# Antibody substitutions against a LysR-type helix-turn-helix domain

The target was the HTH lysR-type domain-containing protein from Clostridiales bacterium: MELEQLRHFTAAAEAGSFSAAARSLYISHSTICRSVSALEEELGVRLFERSSRDFRLTEAGEALLPQAQSLLDAAEKIKDGMKNARPAN

The starting antibody Fv, numbered sequentially along each chain, was: VH: QVQLQQSGPELVRPGVSVKISCKGSGYTFKRDELHWVKQSHAKSLEWIGVFYTGLDKTNYNQKFKGRATMTVDKSSSTAYMELARLTSEDSAIYYCARIFYGYTDVITGAYWGQGTSVTVSS VL: DIVLTQSPASLAVSLGQRATISCRASESLLDADINFLNWFQQKPGQPPKLLISAASNLESGVPARFIGSGSGTDFSLNIHPVEEDDTAMYFCQQLARNTSTFGGGTKLEIK

Co-folded model of the target and the binder:
């Protein structure tokens, strides 16, 4: 499970479509679709409903979303903290 | 019933700003792809930009970047587009539009506001 | 930006005949299996209305006599048979990148 997969999942969930998320992230539609599909395969669950009418999260997707957001926030805080830990010579 | 209601006509002098509103009803205003489009009297359509309300992110047509500002008030389900430093070439009809997608990422609905006429008088 | 070139700029067609409107993109609009090209109809005094998405997907409530086709860089909208209600401007739009563009439009008139 990669952080980038979680970024793509949360972006799609919040944008309301894969193509909208792709455009907002400046990546291709196929890249975000493959990334989310790989995440679903690894977790063994569907994260989005396969209905043709609506773009919706499954129960698993709804459960994952806040956890994915929290993990991504923590990762950003770690990166920001390390920028301030530059060793002096 | 998805509806987008835009603010009324504007008559303004050159050099001022105009702020157009677009109020949504009949759907959840949380995860919207909201577009703004200009239509000149020559009937050509020009894309201004998009606001992704769920991401709180925007993409602008480079031609309008720095003059157009898109914002959203989610509590009132209202989007805004402000266009600054108006000239006579900005006289046009301005539309907001909402696009809906299905899982296959094919558009399942597209809804447009009625348009807002802006006239910049010399 | 991806440039969309529509042709013809205007077109007059007799009732019951076929109207063909072309849209050519400066870059491919195909990403995997999806062509990110839409067709809109705009009647006088009205906002645009989506007819076709993803090059060929007919929107709900749009008559089957509207047929979108093409892939990559070359697309067409065919209307057959043409009816009086089809008098309008027609636009293609691409949404394949982080910005969007429209074609110049085609005016369809019924003789």
């Amino acid at each position: 499970m990669e952080l980038e997969q979680l970024r793509h999942f949360t972006a799609a969930a919040e944008a309301g479509s894969f193509s909208a998320a792709a455009r907002s992230l400046y990546i291709s539609h196929s890249t975000i679709c493959r990334s989310v599909s790989a995440l679903e395969e690894e977790l063994g669950v569907r994260l989005f409903e396969r209905s043709s009418r609506d773009f919706r999260l499954t129960e698993a997707g709804e459960a994952l979303l806040p956890q994915a957001q929290s993990l991504l926030d923590a990762a950003e805080k770690i990166k920001d903290g390390m920028k301030n830990a530059r060793p002096a010579n | 019933q998805v509806q987008l209601q835009q603010s009324g006509p504007e008559l303004v002098r050159p050099g001022v700003s105009v702020k157009i509103s677009c109020k949504g009803s009949g759907y959840t205003f949380k995860r919207d792809e909201l577009h703004w489009v200009k239509q000149s009297h020559a009937k050509s359509l020009e894309w201004i930009g998009v606001f992704y309300t769920g991401l709180d992110k925007t993409n602008y047509n480079q031609k309008f970047k720095g003059r157009a500002t898109m914002t959203v008030d989610k509590s009132s389900s209202t989007a805004y587009m402000e266009l600054a430093r108006l000239t006579s070439e900005d006289s046009a009809i301005y539309y907001c539009a909402r696009i809906f997608y299905g899982y296959t990422d094919v558009i399942t609905g597209a809804y447009w506001g009625q348009g807002t006429s802006v006239t910049v008088s010399s | 930006d991806i440039v969309l070139t529509q042709s013809p700029a205007s077109l007059a067609v007799s009732l019951g005949q076929r109207a063909t409107i072309s849209c050519r993109a400066s870059e491919s609009l195909l990403d995997a299996d999806i062509n990110f090209l839409n067709w809109f109809q705009q009647k006088p005094g009205q906002p645009p209305k989506l007819l076709i998405s993803a090059a060929s997907n007919l929107e709900s409530g749009v008559p089957a006599r509207f047929i979108g086709s093409g892939s990559g860089t070359d697309f067409s909208l065919n209307i057959h048979p043409v009816e009086e209600d089809d008098t309008a401007m027609y636009f293609c739009q691409q949404l394949a990148r982080n910005t969007s563009t429209f074609g110049g439009g085609t005016k369809l008139e019924i003789k």

All structures and binding effects described here were computed, and none was measured.

## CDR-H1, CDR-H3 and their neighbours

Step 1 combined heavy R31K/T104G with light A32D/A96L. Heavy R31 hydrogen-bonded to the target A13 backbone and lay against E14, light A32 touched target S30, and the other two made no steady contact. The variant gained predicted affinity and became the parent. Heavy K31 and light D32 kept the old contacts, while light L96 grazed target R23. These small differences did not explain the gain.

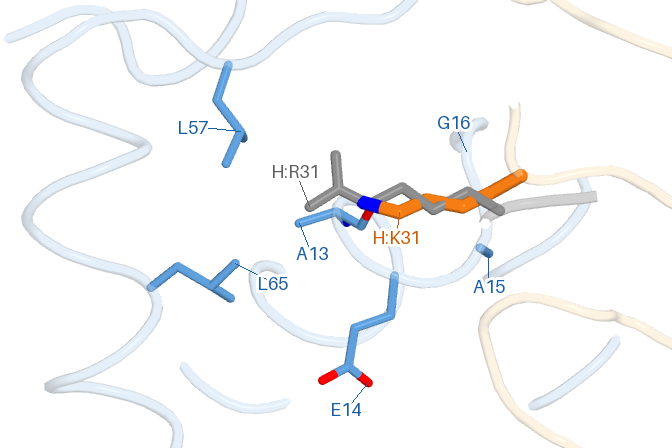
Heavy R31K near target A13 and E14, with the old side chain gray, the new one orange and target residues blue. Throughout, dashed lines are the polar contacts of just the one model drawn; a bond that most other predictions lack is treated as absent in the text.

Step 2 tried heavy K31H/K57H/G102M with light R97K. Heavy K31 held target A13 and E14, while the others only brushed the target, heavy G102 along S52 to F55. The substitutions severely compromised predicted affinity and were dropped. Heavy M102 pressed on target R53, and heavy Y103 lost its packing on target F18, F48 and R50. Replacing glycine may have displaced the loop, though that substitution was not isolated.

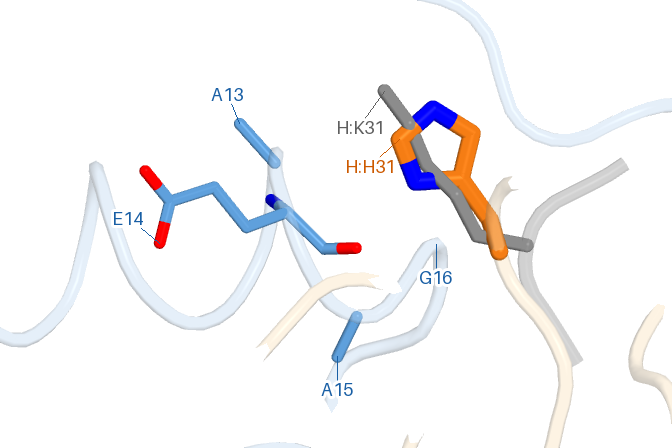
Heavy K31H beside target A13 to G16.

Step 3 made heavy I99L, at a position without steady target contact. With it in place, the binder was predicted to bind about as before, and the parent stayed. Leucine, similar in size and hydrophobicity, made no steady contact either.

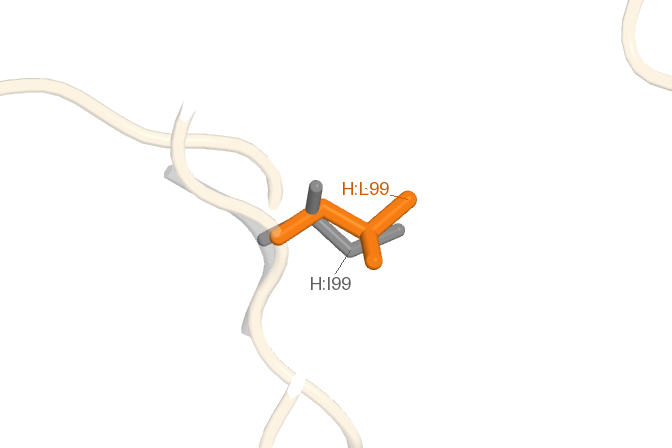
Heavy I99L, with no target residue close enough to draw.

Step 4 introduced heavy D32S/Y52M/Y103F/T108G. Heavy Y52 and Y103 packed on the target and hydrogen-bonded to its R23 and R50, respectively; heavy D32 skimmed target A15, and heavy T108 touched target R53. The set badly hurt predicted binding and was discarded. No reliable complex emerged, perhaps partly because both tyrosine hydroxyls were gone.

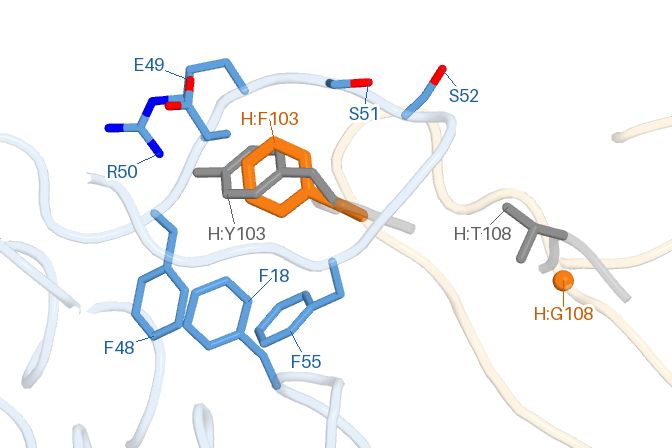
Heavy Y103F/T108G laid onto the parent's pose, near target F18, F48 and R50.

Step 5 tested heavy K31F/Y101V/G102Y/V106L. Heavy Y101 rested on target S17 and hydrogen-bonded to R23, heavy K31 held target A13 and E14, and the others contributed little contact. This left the binder binding far less tightly in the model, so the parent stood. The pose was uncertain, but valine could not have supplied tyrosine's side-chain hydrogen bond.

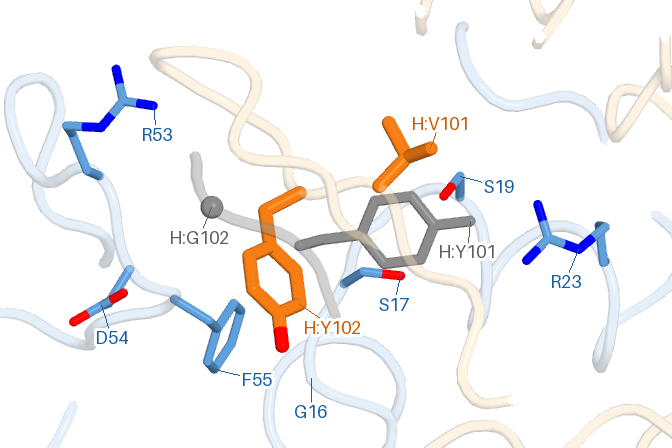
Heavy G102Y/Y101V near target S17, R23 and R53.

## CDR-H2 and the light-chain loops

Step 6 made heavy G54F, where glycine just reached target E14. The variant lost much predicted affinity and was set aside. The ring packed on target E14, A15 and S24, but neighbouring heavy L55 lost its hold on target E14 and A15. The new bulk apparently displaced a useful contact.

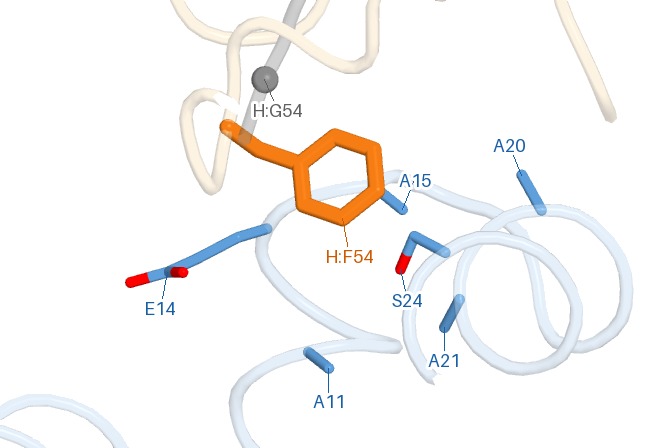
Heavy G54F near target E14, A15 and S24.

Step 7 joined heavy Y52G/Y101R with light F36L. Heavy Y52 covered target A20 and S24, both tyrosines hydrogen-bonded to target R23, and light F36 lay against target H29. The substitutions sharply reduced predicted affinity and were not kept. No dependable pose was found. Losing aromatic surface and placing arginine near target R23 were both plausible causes.

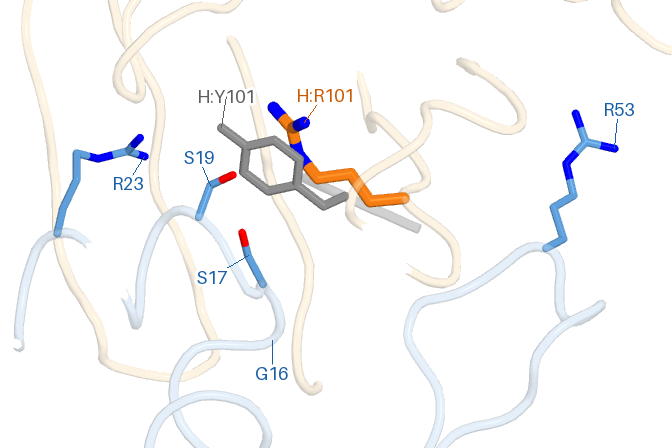
Heavy Y101R near target S17 and R23.

Step 8 paired heavy E33K/Y103P with light N98G. Heavy E33 formed a salt bridge with target R23, heavy Y103 lay on target F18, F48 and R50, and light N98 touched target Y26. So modified, the binder was expected to bind far more loosely, and the parent remained. The complex could not be placed reliably. Charge reversal may have repelled target R23, and proline may have distorted CDR-H3.

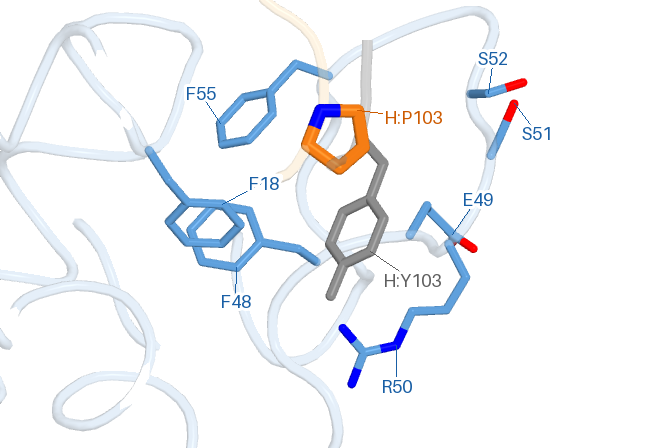
Heavy Y103P laid onto the parent's pose, near target F18, F48 and R50.

Step 9 evaluated light T99P, at a CDR-L3 position lacking steady target contact. It helped predicted binding and was carried forward. Proline made no steady contact itself, yet hydrogen bonds appeared from heavy K57 and Y103 to the backbone of target S24 and R53, respectively, and from heavy D105 to target S17. Heavy Y103 left target F18 and F48. Proline may have stiffened CDR-L3 and adjusted how the Fv sat.

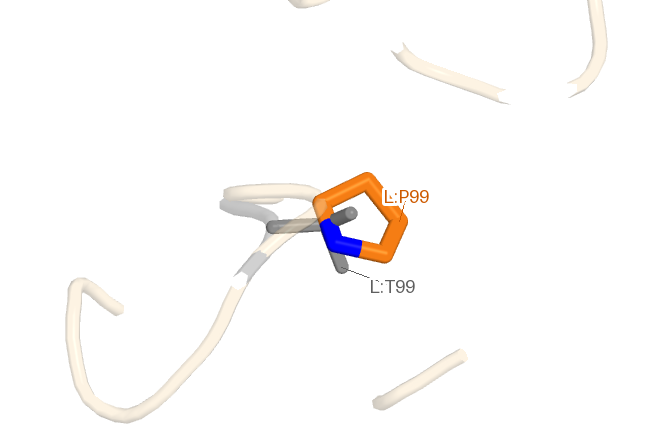
Light T99P, with no target residue close enough to draw.

Step 10 tried heavy E33Y/Y52Q/N59Q/Y103T. In that order, the old residues engaged target A20 and R23; A20 and S24; Y26; and E49, R50 and R53. The model left this variant binding much less tightly, and it was rejected. Without a trustworthy pose, the loss could not be divided between the missing salt bridge, the missing rings and the lengthened amide.

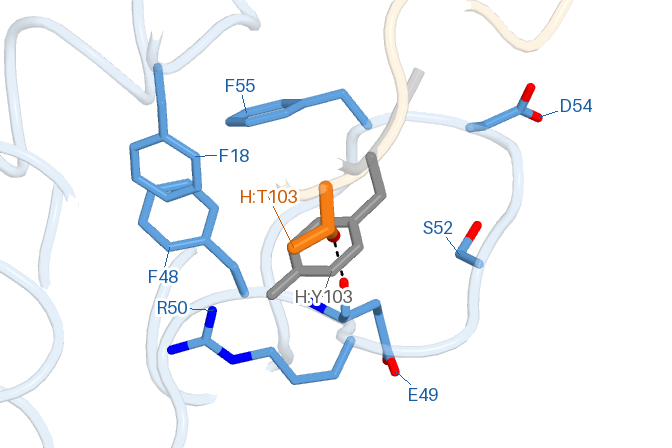
Heavy Y103T near target F18, E49 and R50.

## Heavy-chain contacts and supporting positions

Step 11 made heavy T108Y, where threonine now only grazed target R53. The variant lost predicted affinity, so the parent was retained. Tyrosine packed on target R53, while heavy Y103 traded target E49 for F18. The added contact did not explain the loss.

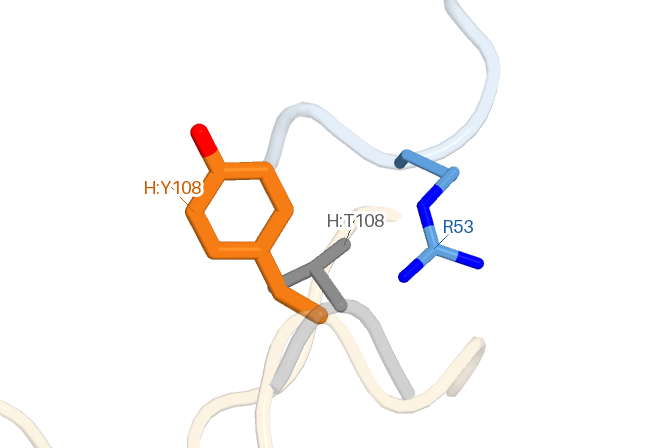
Heavy T108Y beside target R53.

Step 12 tested heavy Y52L, replacing the ring on target A20 and S24. The substitution greatly compromised predicted affinity and was dropped. Leucine merely brushed target R23; heavy L55 also lost target A11, and heavy K57 lost target S24. The broad ring probably helped seat CDR-H2 against this helix.

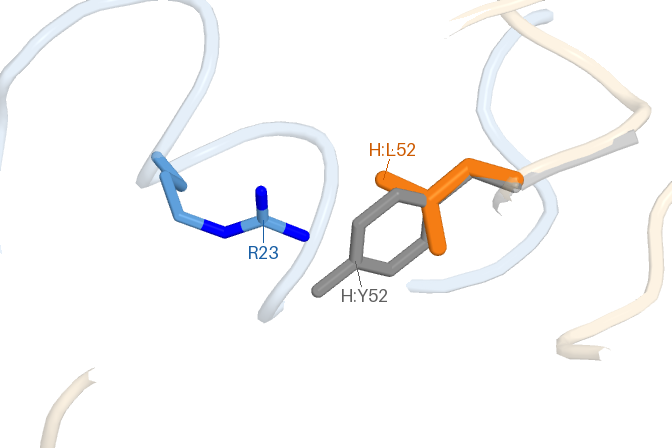
Heavy Y52L near target R23, with the parent laid onto the new pose.

Step 13 combined heavy L34I/T58A/T108Y. Only heavy T108 had reached the target, lightly, at R53. With these substitutions, the binder was predicted to bind more tightly, and it became the parent. Heavy Y108 packed on target R53 and now hydrogen-bonded to its backbone, heavy Y52 regained its bond to target R23, and heavy Y103 picked up target F18 and F55. Since T108Y alone had hurt, one or both companions probably altered the loops' support, though neither made steady target contact.

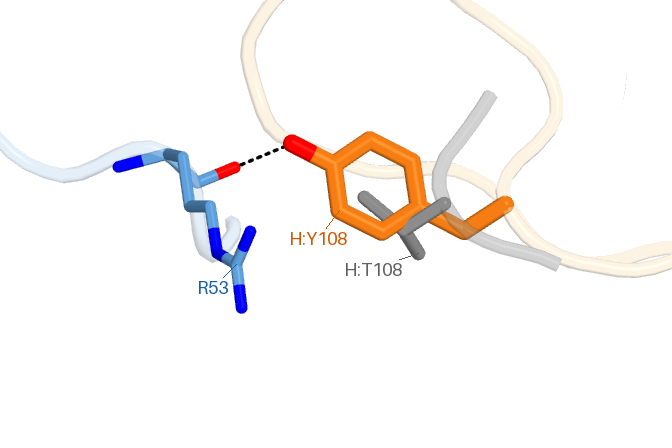
Heavy T108Y beside target R53.

## The polar contacts and CDR-H3

Step 14 evaluated heavy L55Q with light D32S/N98R. Heavy L55 covered target A11, E14 and A15, light D32 hydrogen-bonded to target H29 and S30, and light N98 bonded to the target R23 backbone. The set badly hurt predicted binding and was discarded. No convincing pose emerged. Glutamine may have suited the alanine patch poorly, and arginine may have repelled target R23.

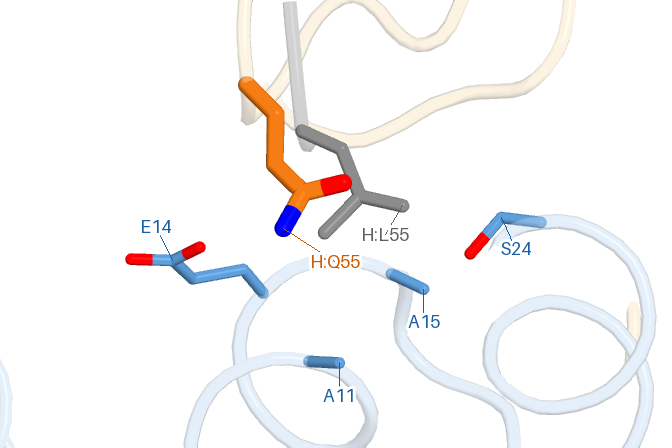
Heavy L55Q laid onto the parent's pose, near target A11, E14 and A15.

Step 15 introduced heavy H35Q/D105V/Y108D with light F36R. Heavy D105 hydrogen-bonded to target S17, H29 and the F18 and S19 backbone. Heavy H35 skimmed target R23, heavy Y108 held target R53, and light F36 touched target H29. The binder was left with far weaker predicted binding, and the parent stayed. Heavy V105 only grazed target H29, heavy Q35 and D108 made no steady contact, and light R36 bonded to target S19. That bond apparently could not replace the aspartate's network and the aromatic packing.

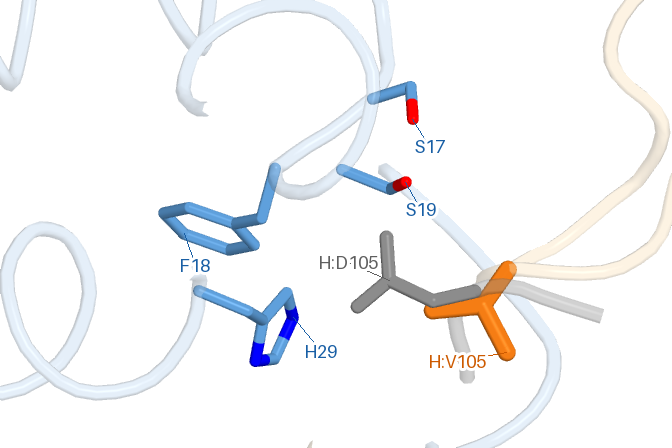
Heavy D105V near target S17, F18, S19 and H29.

Step 16 tried heavy Y103R/D105S with light D31N. Heavy Y103 engaged target F18, R50, R53 and F55, heavy D105 held its polar network, and light D31 bonded to target H29 and S30. The variant lost predicted affinity and was not kept. Heavy R103 retained the backbone bond to target R53 but brought like charges together. Heavy S105 still bonded to target S17 and F18, and light N31 to target S30. Keeping part of the network may explain why the loss was milder than in step 15.

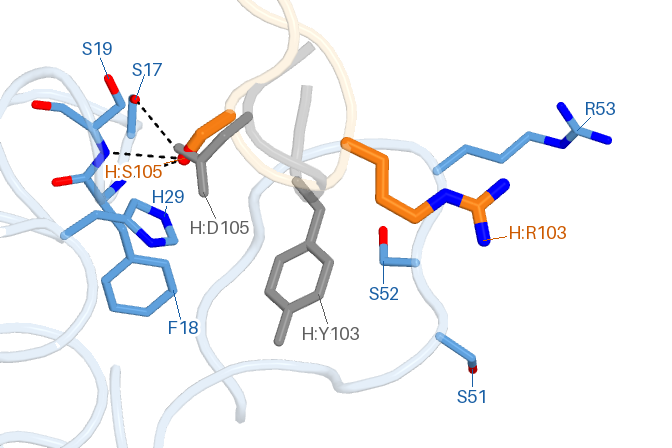
Heavy Y103R/D105S near target S17, F18, H29 and R53.

Step 17 joined heavy I99L/A110F with light S100T, none at a site of steady target contact. The substitutions boosted predicted affinity and were carried forward. Heavy L99 just reached target R23, heavy Y101 gained target S19, and heavy Y103 gained target E49, although heavy Y52 and Y103 lost their hydrogen bonds to target R23 and R50. I99L alone had been neutral in an earlier parent, so its companions may have helped, perhaps through packing within the Fv.

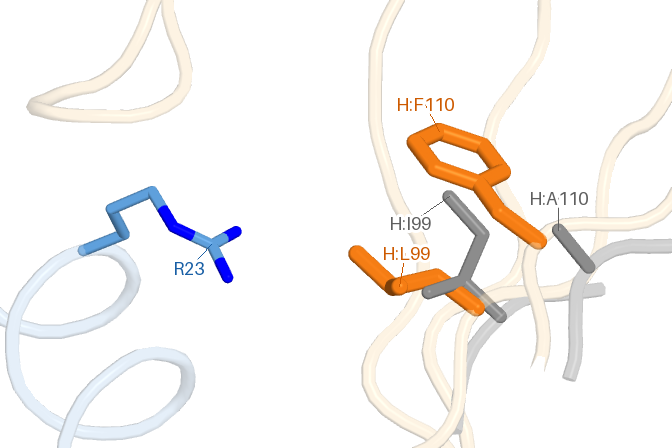
Heavy I99L/A110F near target R23.

Step 18 tested heavy Y52H/L55V/Y101G/Y108E. In that order, the old residues engaged target A20 and S24; A11, E14 and A15; S17, S19 and R23; and the R53 backbone. Carrying these, the binder was expected to bind far more loosely, and the parent stood. No reliable pose remained, plausibly because several large contact residues had shrunk together.

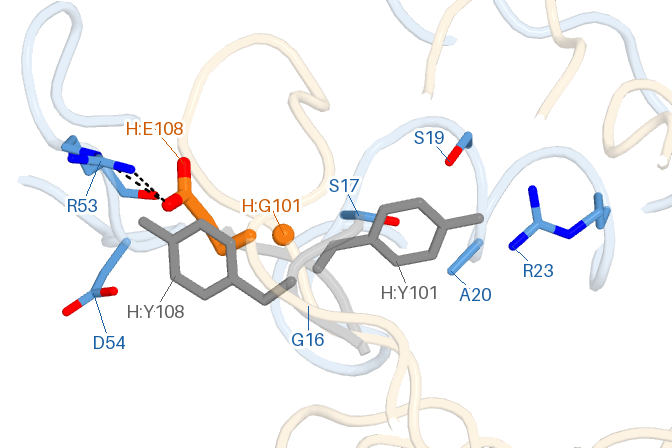
Heavy Y101G/Y108E near target S17, S19, R23 and R53.

## The whole interface

The best design came from step 17. It had a confidently modelled interface and far better predicted binding than the start, and it carried heavy R31K/L34I/T58A/I99L/T104G/T108Y/A110F and light A32D/A96L/T99P/S100T: VH: QVQLQQSGPELVRPGVSVKISCKGSGYTFKKDEIHWVKQSHAKSLEWIGVFYTGLDKANYNQKFKGRATMTVDKSSSTAYMELARLTSEDSAIYYCARLFYGYGDVIYGFYWGQGTSVTVSS VL: DIVLTQSPASLAVSLGQRATISCRASESLLDDDINFLNWFQQKPGQPPKLLISAASNLESGVPARFIGSGSGTDFSLNIHPVEEDDTAMYFCQQLLRNPTTFGGGTKLEIK

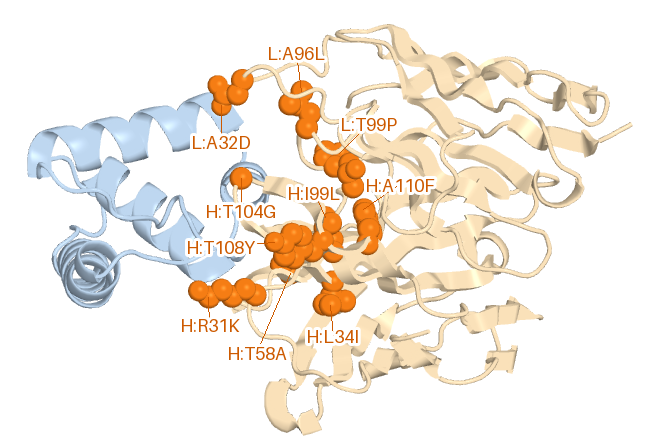
The final complex, with the target pale blue, the binder pale orange and side chains differing from the start as orange spheres.

The predictions favored an acid at heavy 33 and a tyrosine at heavy 101 to engage target R23, an aromatic ring at heavy 52 over target A20 and S24, and leucine at heavy 55 on target A11, E14 and A15. They also favored aspartate at heavy 105 for target S17 to S19 and H29, tyrosine at heavy 103 along target E49, R50 and R53, and light D31, D32 and F36 around target H29 and S30. Among these positions, only heavy 52 was tested alone, so the other preferences were less certain.

The predictions disfavored bulk at heavy 54 and, more tentatively, heavy 102, as well as new positive charges near the target's arginines and the loss of contacting tyrosines. Every predicted gain preserved the central contact residues and included substitutions with little or no target contact, such as proline at light 99. Tyrosine at heavy 108 was favored only alongside supporting substitutions.